# Antibody Fv variants against a putative restriction endonuclease domain

The target was a putative restriction endonuclease domain-containing protein from Cytophagales.

Target sequence: MTSEEFYTFCQDNPTYKFERDPDGRIFVMPNTGGKTGIRNSKLNLRVGIWNEQTNAGEVFDSSTAFDLPDGSTRSPDVAWVSRERWDALTEQQQEKFPPVCPDFVIELLRADVRSPSDSLSVTKKKMTDVWIKNGCRLAWLIDPKSQTTHIFRANGEIQIIEGFDKSLSGETVLPGFTLTL

Starting antibody Fv: VH: QVQLQQSGPRLVRPSQTLSLTCAISGDSDSDELVAWSWIRQSPSRGLEWLGRTFPKLKGLNDYAVSVKSRITVNPDTSRNQFTLQLNSVTPEDTALYYCARTRHHFYSLYNFYLDYWGQGTLVTVSS VL: QSALTQPASVSGSPGQSITISCTGTSSDVGRYDYFNWYQQHPDKAPKVLLYEDSKRPSGVSSRFSGSKSGNTASLTISGLQAEDQADYHCSSSTSGGRLVFGGGTKLTVL

A model of the two together, with the target as the first chain:
């Protein structure tokens, strides 16, 4: 399925969330449970407050998909795109799936009752092979079950923070942004 | 337990349309997207997957290249049934036809296996 | 020629172990890691034995096991029994999401 066909397909099937890989194959994203929805809403709120104070870019929730440089279409739980890169898009590009990789993403690990360990290992690989490889500068994978955060940086560094009592930093990507989970 | 029951004519003349129906009962996996497939089997070609429909999706139709121009698979979600229509049949379409339920690997709509099969319908295409 | 190659036949004696291979012959079929296996007795519909290379559905004996190395999948039947005499089919998907079957393997139990 092409990127253009995929956009129409998503509009025709609004009760489901889909992603598309570089080969055009379609993946169905699971429905979010109540606890995951609360965490997602709080994460979006915190990044949103920082962005409103700085006007540094635009913040997106899990309902937005992005057309990435590798030809895939992906929908992170939280995304931020810098002001410069967002404003460089045309109005039409901003109205549809934006053809830009976010500068910052958060993925909130979902409990997969069929294969929980596969869900973690698959999502860790997605952070590197999809987000970082397509130009994301800072990416967080948050695992509520183990209370850990995996931080992926553009230079390939991966840092693991154990405990939700630790402060997370937006570093140079989101200057002055800090978050305790 | 999931059961698939097939019905339809067993003899079809060349150039006519082959039509088969499959009814599905006992499907308890309705929370996940499933698809419904048609497969055929002949001594010369073995098993051939013909196509699938996703009863809960619009605009996603997948058919085998060999039959793409002649096949339609239609869901009837109100009856939990689906049909095969294969137009302009020739004697080469003589086969044992199966319906099956499709399960997907790890949220992929494109990587799948067939977990429950119908009993099969031998369709002969001859004048 | 099928994009998945299986031996036409294999045989074994009760109590022995046998292995049936399935090899992707095209670069497109070889891109996907998952192979599936089906058992078909005479005059019966196929029944799924293994999915995702090695996972067994409920009700399938642990005597059936699967593995994958490169683009070759293997079905192993241990403790061979007379009722294992059947046709065995492998399958995998193309990049376009089309299912492909191997030519099938007839297992004879002596």
């Amino acid at each position: 399925m092409t990127s253009e066909e995929f956009y129409t397909f998503c509009q025709d099937n609004p009760t489901y969330k889909f992603e598309r890989d570089p080969d055009g194959r379609i993946f169905v994203m699971p429905n979010t449970g109540g606890k995951t929805g609360i965490r997602n809403s709080k994460l979006n709120l915190r990044v949103g407050i920082w962005n409103e104070q700085t006007n540094a870019g635009e913040v997106f929730d899990s309902s937005t998909a992005f057309d990435l440089p590798d030809g895939s279409t992906r929908s992170p739980d939280v995304a931020w795109v810098s002001r410069e890169r967002w404003d460089a898009l045309t109005e039409q590009q901003q109205e549809k799936f934006p053809p830009v990789c976010p500068d910052f993403v958060i993925e909130l690990l979902r409990a997969d009752v069929r294969s929980p360990s596969d869900s973690l290992s698959v999502t860790k690989k997605k952070m590197t092979d999809v987000w970082i490889k397509n130009g994301c500068r800072l990416a967080w994978l948050i695992d509520p079950k183990s209370q850990t955060t995996h931080i992926f940086r553009a230079n390939g560094e991966i840092q693991i923070i154990e405990g939700f009592d630790k402060s997370l930093s937006g570093e140079t990507v989101l200057p002055g942004f800090t978050l305790t989970l | 337990q999931v059961q698939l029951q097939q019905s339809g004519p067993r003899l079809v003349r060349p150039s006519q349309t082959l039509s088969l129906t499959c009814a599905i009962s006992g499907d308890s996996d309705s929370d996940e997207l499933v698809a419904w497939s048609w497969i055929r089997q002949s001594p010369s070609r073995g098993l051939e997957w013909l196509g699938r429909t996703f009863p809960k999706l619009k605009g996603l139709n997948d058919y085998a290249v060999s039959v793409k121009s002649r096949i339609t698979v239609n869901p009837d979600t109100s009856r939990n049934q689906f049909t095969l229509q294969l137009n302009s049949v020739t004697p080469e379409d003589t086969a044992l036809y199966y319906c099956a339920r499709t399960r997907h690997h790890f949220y992929s709509l494109y990587n799948f296996y067939l977990d429950y099969w119908g009993q099969g319908t031998l369709v002969t295409v001859s004048s | 020629q099928s994009a998945l190659t299986q031996p036409a036949s294999v045989s074994g004696s009760p109590g022995q172990s046998i292995t049936i291979s399935c090899t992707g012959t095209s670069s497109d079929v070889g891109r996907y890691d998952y192979f599936n296996w089906y058992q078909q007795h005479p005059d019966k519909a196929p029944k799924v034995l293994l999915y995702e290379d090695s996972k067994r559905p409920s009700g399938v004996s642990s005597r059936f096991s699967g593995s994958k190395s490169g683009n070759t999948a293997s079905l192993t039947i241990s403790g061979l029994q007379a009722e294992d005499q059947a046709d065995y089919h492998c399958s995998s998907s193309t990049s376009g999401g089309r299912l492909v079957f191997g030519g099938g393997t007839k297992l004879t139990v002596l």

The site combined a largely aromatic patch (target F9, N13, Y16 and F18) with a strand running from target R25 to V28. All structures and effects on binding described here came from computation rather than experiment. Antibody residues are labelled heavy or light and numbered sequentially along each chain. Each mutant was made from, and compared with, the baseline, the best design at that point.

## 1. Heavy L60I + S108R + L109R

Predicted affinity fell sharply with heavy L60I + S108R + L109R. In the baseline, heavy L60 lay against target F9, heavy S108 against target F27, and heavy L109 against target I26 and V28. The mutant could not be placed reliably. Two long, charged arginines may have suited this mostly hydrophobic strand poorly, although no edit was isolated.

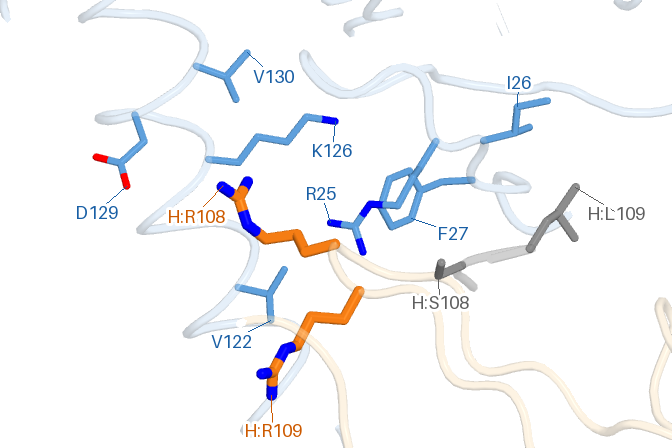
Heavy S108R + L109R, overlaid on the baseline pose near target R25, I26 and F27, with old side chains gray, new ones orange and target residues blue. The close-ups each come from a single predicted structure, whose polar contacts are dashed; a bond that most other predictions lack is treated as absent in the text.

## 2. Heavy L60F

Heavy L60F left predicted affinity about the same. This CDR-H2 leucine had contacted target F9, and phenylalanine also reached target M1 and I26. The position evidently had room for a larger hydrophobic group, but the wider contact brought no clear benefit, and leucine was retained.

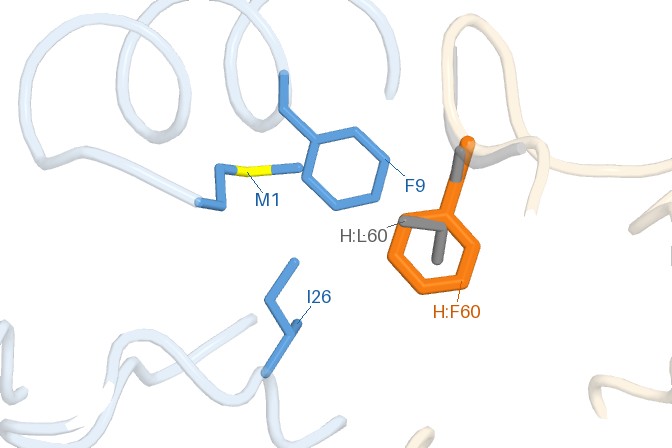
Heavy L60F beside target M1, F9 and I26.

## 3. Heavy L57Y + H104N + F106V

With heavy L57Y + H104N + F106V, predicted affinity fell. Tyrosine at heavy 57, in CDR-H2, still met target F9, Y16 and F18 but lost target N13, and heavy L33 parted from target Y16. Neither CDR-H3 position had a persistent contact before or after. The bulkier ring may therefore have fitted the aromatic patch less well, though indirect effects of the other edits remained possible.

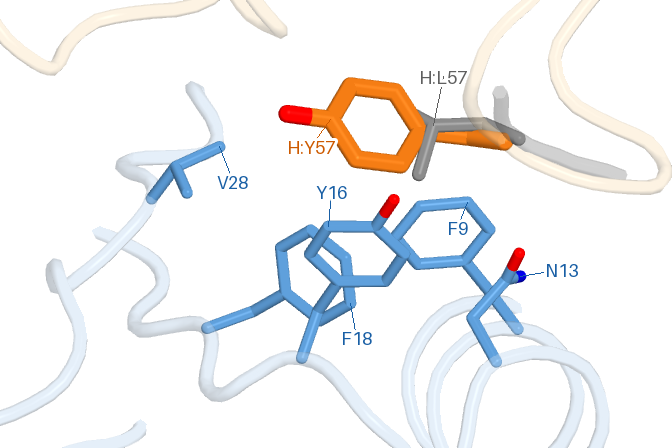
Heavy L57Y among target F9, N13, Y16 and F18.

## 4. Heavy Y110G

Heavy Y110G raised predicted affinity and became the baseline. The CDR-H3 tyrosine had rested on target R25 and I26, whereas glycine only grazed I26. Meanwhile, heavy L60 gained contact with target I26. Removing the ring, or freeing the backbone, may have let neighbouring residues settle more closely against the strand.

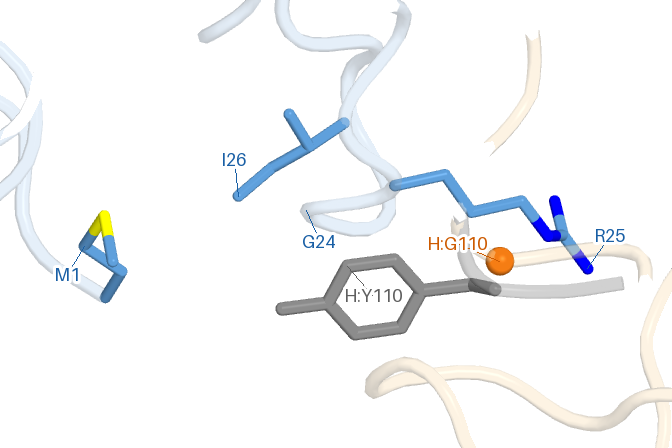
Heavy Y110G near target G24, R25 and I26.

## 5. Heavy L109W

Heavy L109W caused a large fall in predicted affinity. Leucine had contacted target I26 and V28 while its backbone hydrogen-bonded to that of I26. Tryptophan added target F27 but lost this bond. The antibody shifted, separating heavy S108 from target F27 and breaking a salt bridge between light D33 and target R25. The indole was probably too large to allow close backbone pairing.

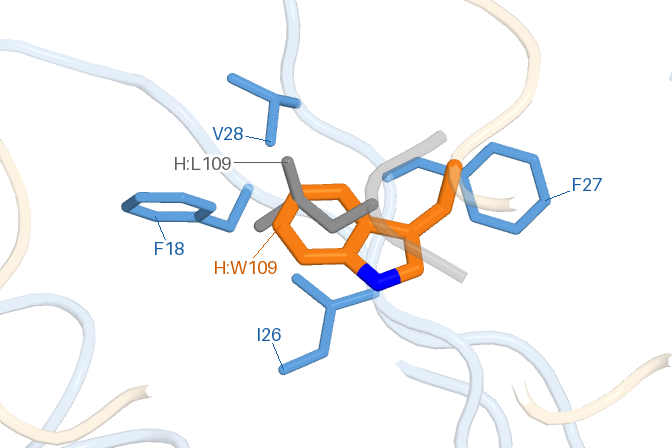
Heavy L109W with target F18, I26, F27 and V28.

## 6. Heavy F106E + Y107W

Predicted affinity was essentially unchanged by heavy F106E + Y107W, which was not carried forward. Heavy 106 stayed against target R114. Tryptophan at heavy 107 preserved the backbone hydrogen bond to target V28 and the contact with target P30, and added target V113. A salt bridge formed between light R31 and target D23 as the one between light D33 and target R25 disappeared, so gains and losses may have cancelled.

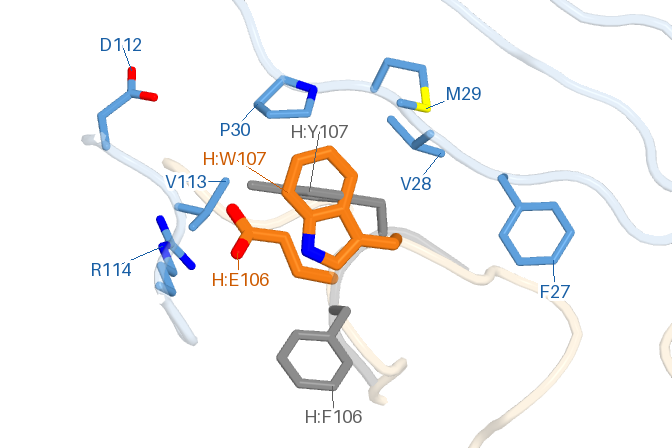
Heavy F106E + Y107W near target V28, P30, V113 and R114.

## 7. Heavy K58G + light E52D

Combining heavy K58G + light E52D lowered predicted affinity steeply. Heavy K58 had contacted target D12 and made a backbone hydrogen bond to target N13, while light E52, in CDR-L2, had formed a salt bridge with target R114. No dependable pose emerged for the mutant. Glycine may have loosened CDR-H2, or the shorter aspartate may have failed to reach its partner.

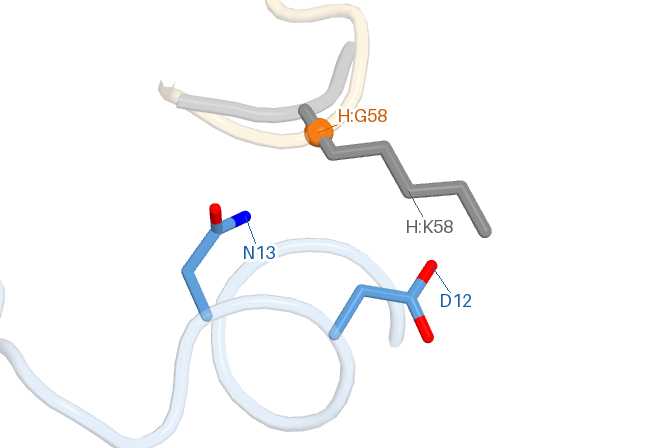
Heavy K58G beside target D12 and N13.

## 8. Heavy K56F + L109I

For heavy K56F + L109I, predicted affinity fell far below the baseline. Isoleucine kept the leucine's contacts and backbone bond, and heavy 56 remained marginal to the interface. However, heavy L57 lost target F18 and heavy L60 lost target I26. New contacts from heavy F106 to target D112 and from light K55 to target S115 did not compensate. Either edit could have disturbed the hydrophobic packing of CDR-H2.

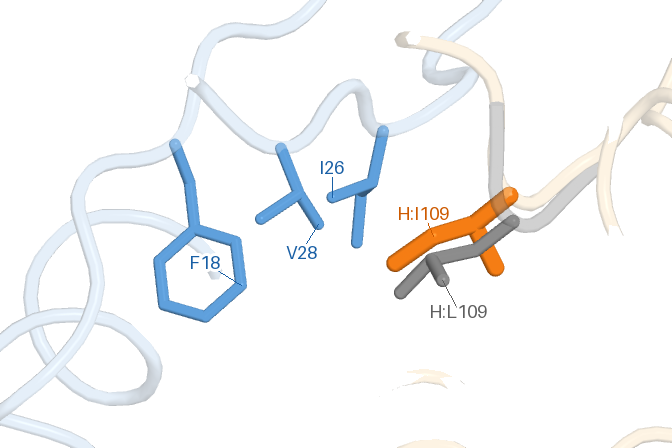
Heavy L109I with target F18, I26 and V28.

## 9. Heavy F106G + Y107E

Predicted affinity rose with heavy F106G + Y107E, and both edits entered the baseline. Glycine gave up the phenylalanine's contact with target R114. Glutamate kept the backbone bond to target V28 and lay against target M29 as well as P30. The binding pose moved, suggesting that a less bulky, more flexible CDR-H3 seated better, but the two contributions could not be separated.

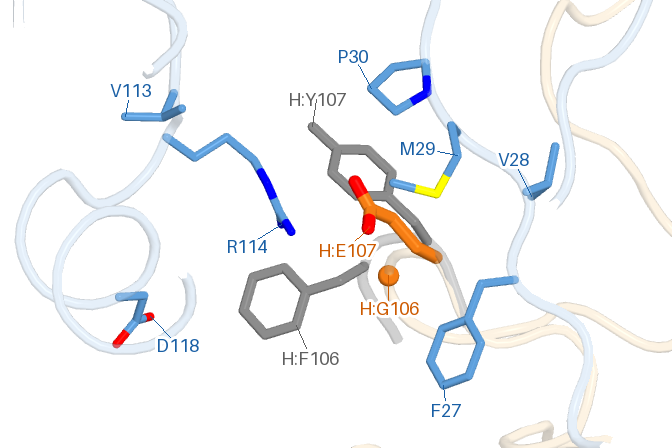
Heavy F106G + Y107E near target V28, M29, P30 and R114.

## 10. Heavy K56M + L60V + E107Y

Heavy K56M + L60V + E107Y sent predicted affinity sharply down. Valine at heavy 60 still touched target F9 but no longer reached target I26, and heavy L57 lost target F18. Heavy 56 remained peripheral, while the restored heavy Y107 exchanged contact with target M29 for a hydrogen bond to target D118. The CDR-H2 losses matched those of mutant 8, making poorer hydrophobic packing a plausible cause.

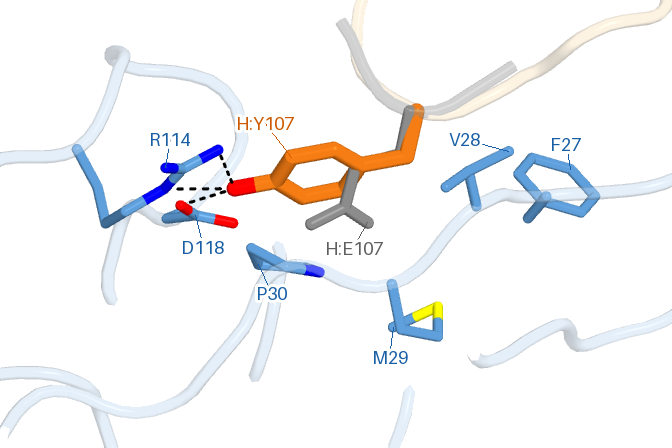
Heavy E107Y with target V28, M29, P30 and D118.

## 11. Heavy L57F + G59P

A large drop in predicted affinity followed heavy L57F + G59P. Phenylalanine held target Y16 and F18 but lost F9 and N13, and proline lacked the glycine's faint contact with target F9. Heavy L33 also left target Y16, and heavy L60 left target I26, although heavy E107 gained packing against target V28. The larger ring, the constrained proline backbone or both may have distorted CDR-H2.

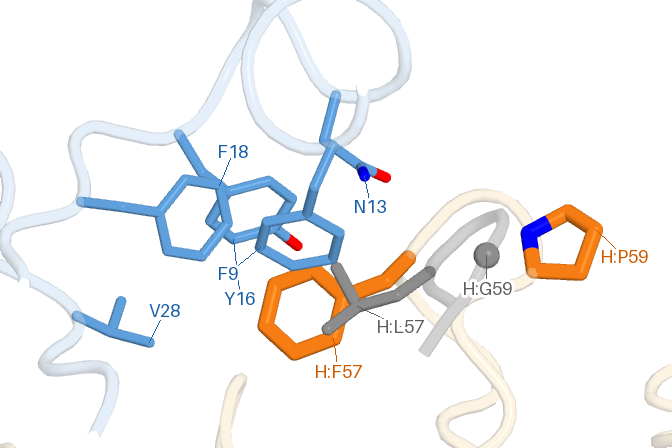
Heavy L57F + G59P among target F9, N13, Y16 and F18.

## 12. Heavy E107Y + heavy S108D + light S95G

Heavy E107Y + heavy S108D + light S95G produced a rise in predicted affinity and replaced the baseline. Aspartate kept the serine's contact with target F27 and added a salt bridge to target R25. In CDR-L3, light G95 brushed target D23 and R25, and light T94 gained a backbone hydrogen bond to that arginine. Heavy Y107 lost target M29 but retained its backbone bond. Better pairing with target R25 was the likeliest explanation, though no edit was tested alone.

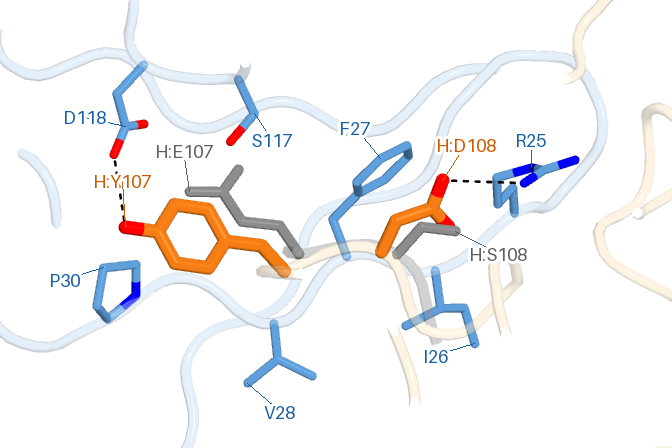
Heavy E107Y + S108D beside target R25, F27, V28 and P30.

## 13. Heavy L109Y + light G97E

Predicted affinity dropped greatly with heavy L109Y + light G97E. Tyrosine kept the backbone bond to target I26 but packed only against target V28. Glutamate lost the glycine's slight contact with target R25, and the bond from light T94 to that arginine disappeared. As in mutant 5, an aromatic ring seemed ill suited to heavy 109, though the light-chain edit may also have contributed.

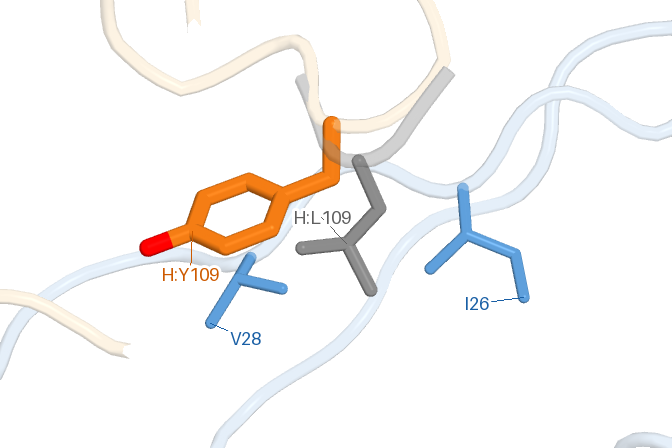
Heavy L109Y next to target I26 and V28.

## 14. Heavy K58H + N111I

Heavy K58H + N111I lowered predicted affinity. Histidine preserved the backbone bond to target N13, and isoleucine pressed on target R25, which asparagine had only skimmed. Heavy H105 gained target P116, and heavy Y107 gained target M29 and S115. However, heavy L57 lost target F9, and light T94 lost its bond to target R25. A hydrophobic neighbour may have interfered with the arginine's polar pairing.

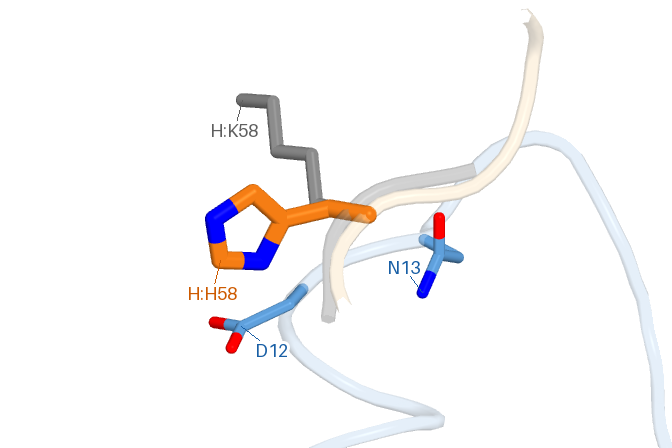
Heavy K58H beside target D12 and N13.

## 15. Heavy L33I

With heavy L33I, predicted affinity held roughly steady, and the baseline was kept. Both isomers at this CDR-H1 position contacted target Y16 and V28, suggesting a tolerance for altered branching. An added contact between heavy Y107 and target S115 made no evident difference.

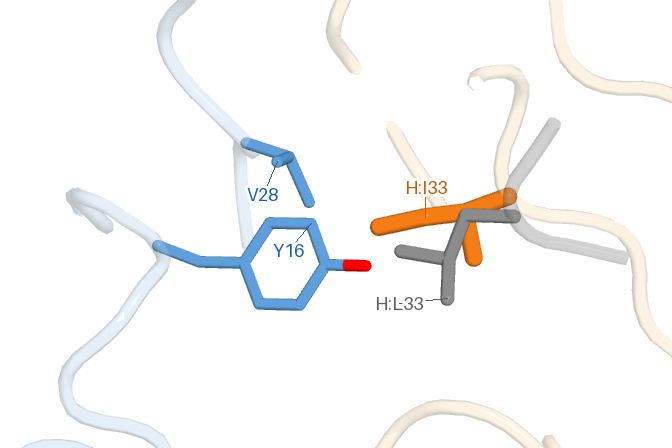
Heavy L33I with target Y16 and V28.

## The best design and what the predictions favored

Mutant 12 was the best overall, with predicted affinity far above that of the start and a confidently modelled interface. Its net edits were heavy F106G + S108D + Y110G and light S95G.

Final sequence: VH: QVQLQQSGPRLVRPSQTLSLTCAISGDSDSDELVAWSWIRQSPSRGLEWLGRTFPKLKGLNDYAVSVKSRITVNPDTSRNQFTLQLNSVTPEDTALYYCARTRHHGYDLGNFYLDYWGQGTLVTVSS VL: QSALTQPASVSGSPGQSITISCTGTSSDVGRYDYFNWYQQHPDKAPKVLLYEDSKRPSGVSSRFSGSKSGNTASLTISGLQAEDQADYHCSSSTGGGRLVFGGGTKLTVL

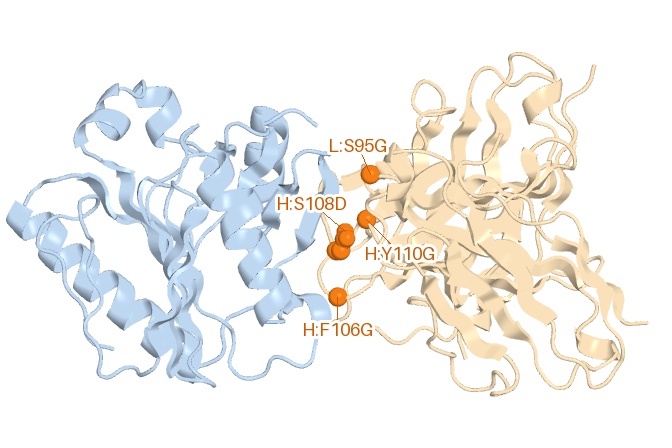
The final complex, with the target pale blue, the antibody pale orange and side chains that differ from the start as orange spheres.

The predictions favored a binder that paired its backbone with the target strand while covering the aromatic patch with leucines. Heavy 107 and 109 hydrogen-bonded to the backbones of target V28 and I26, respectively. Heavy 107 accommodated tyrosine, tryptophan or glutamate, whereas every mutant replacing heavy L109 fared much worse. On the patch, leucine was preferred at heavy 57, heavy 60 accepted leucine or phenylalanine, and heavy 33 accepted leucine or isoleucine. Heavy K58 supplied a backbone bond to target N13.

Target R25 appeared best served by an acidic side chain at heavy 108 and the backbone of light T94. Glycine was favored at heavy 110 and, in combination, at heavy 106. The changes to avoid were aromatic rings at heavy 57 or 109, paired arginines against the strand, and combinations that drew CDR-H2 away from target F9, F18 or I26. Extra contacts at the rim did not make up for such losses in predicted affinity.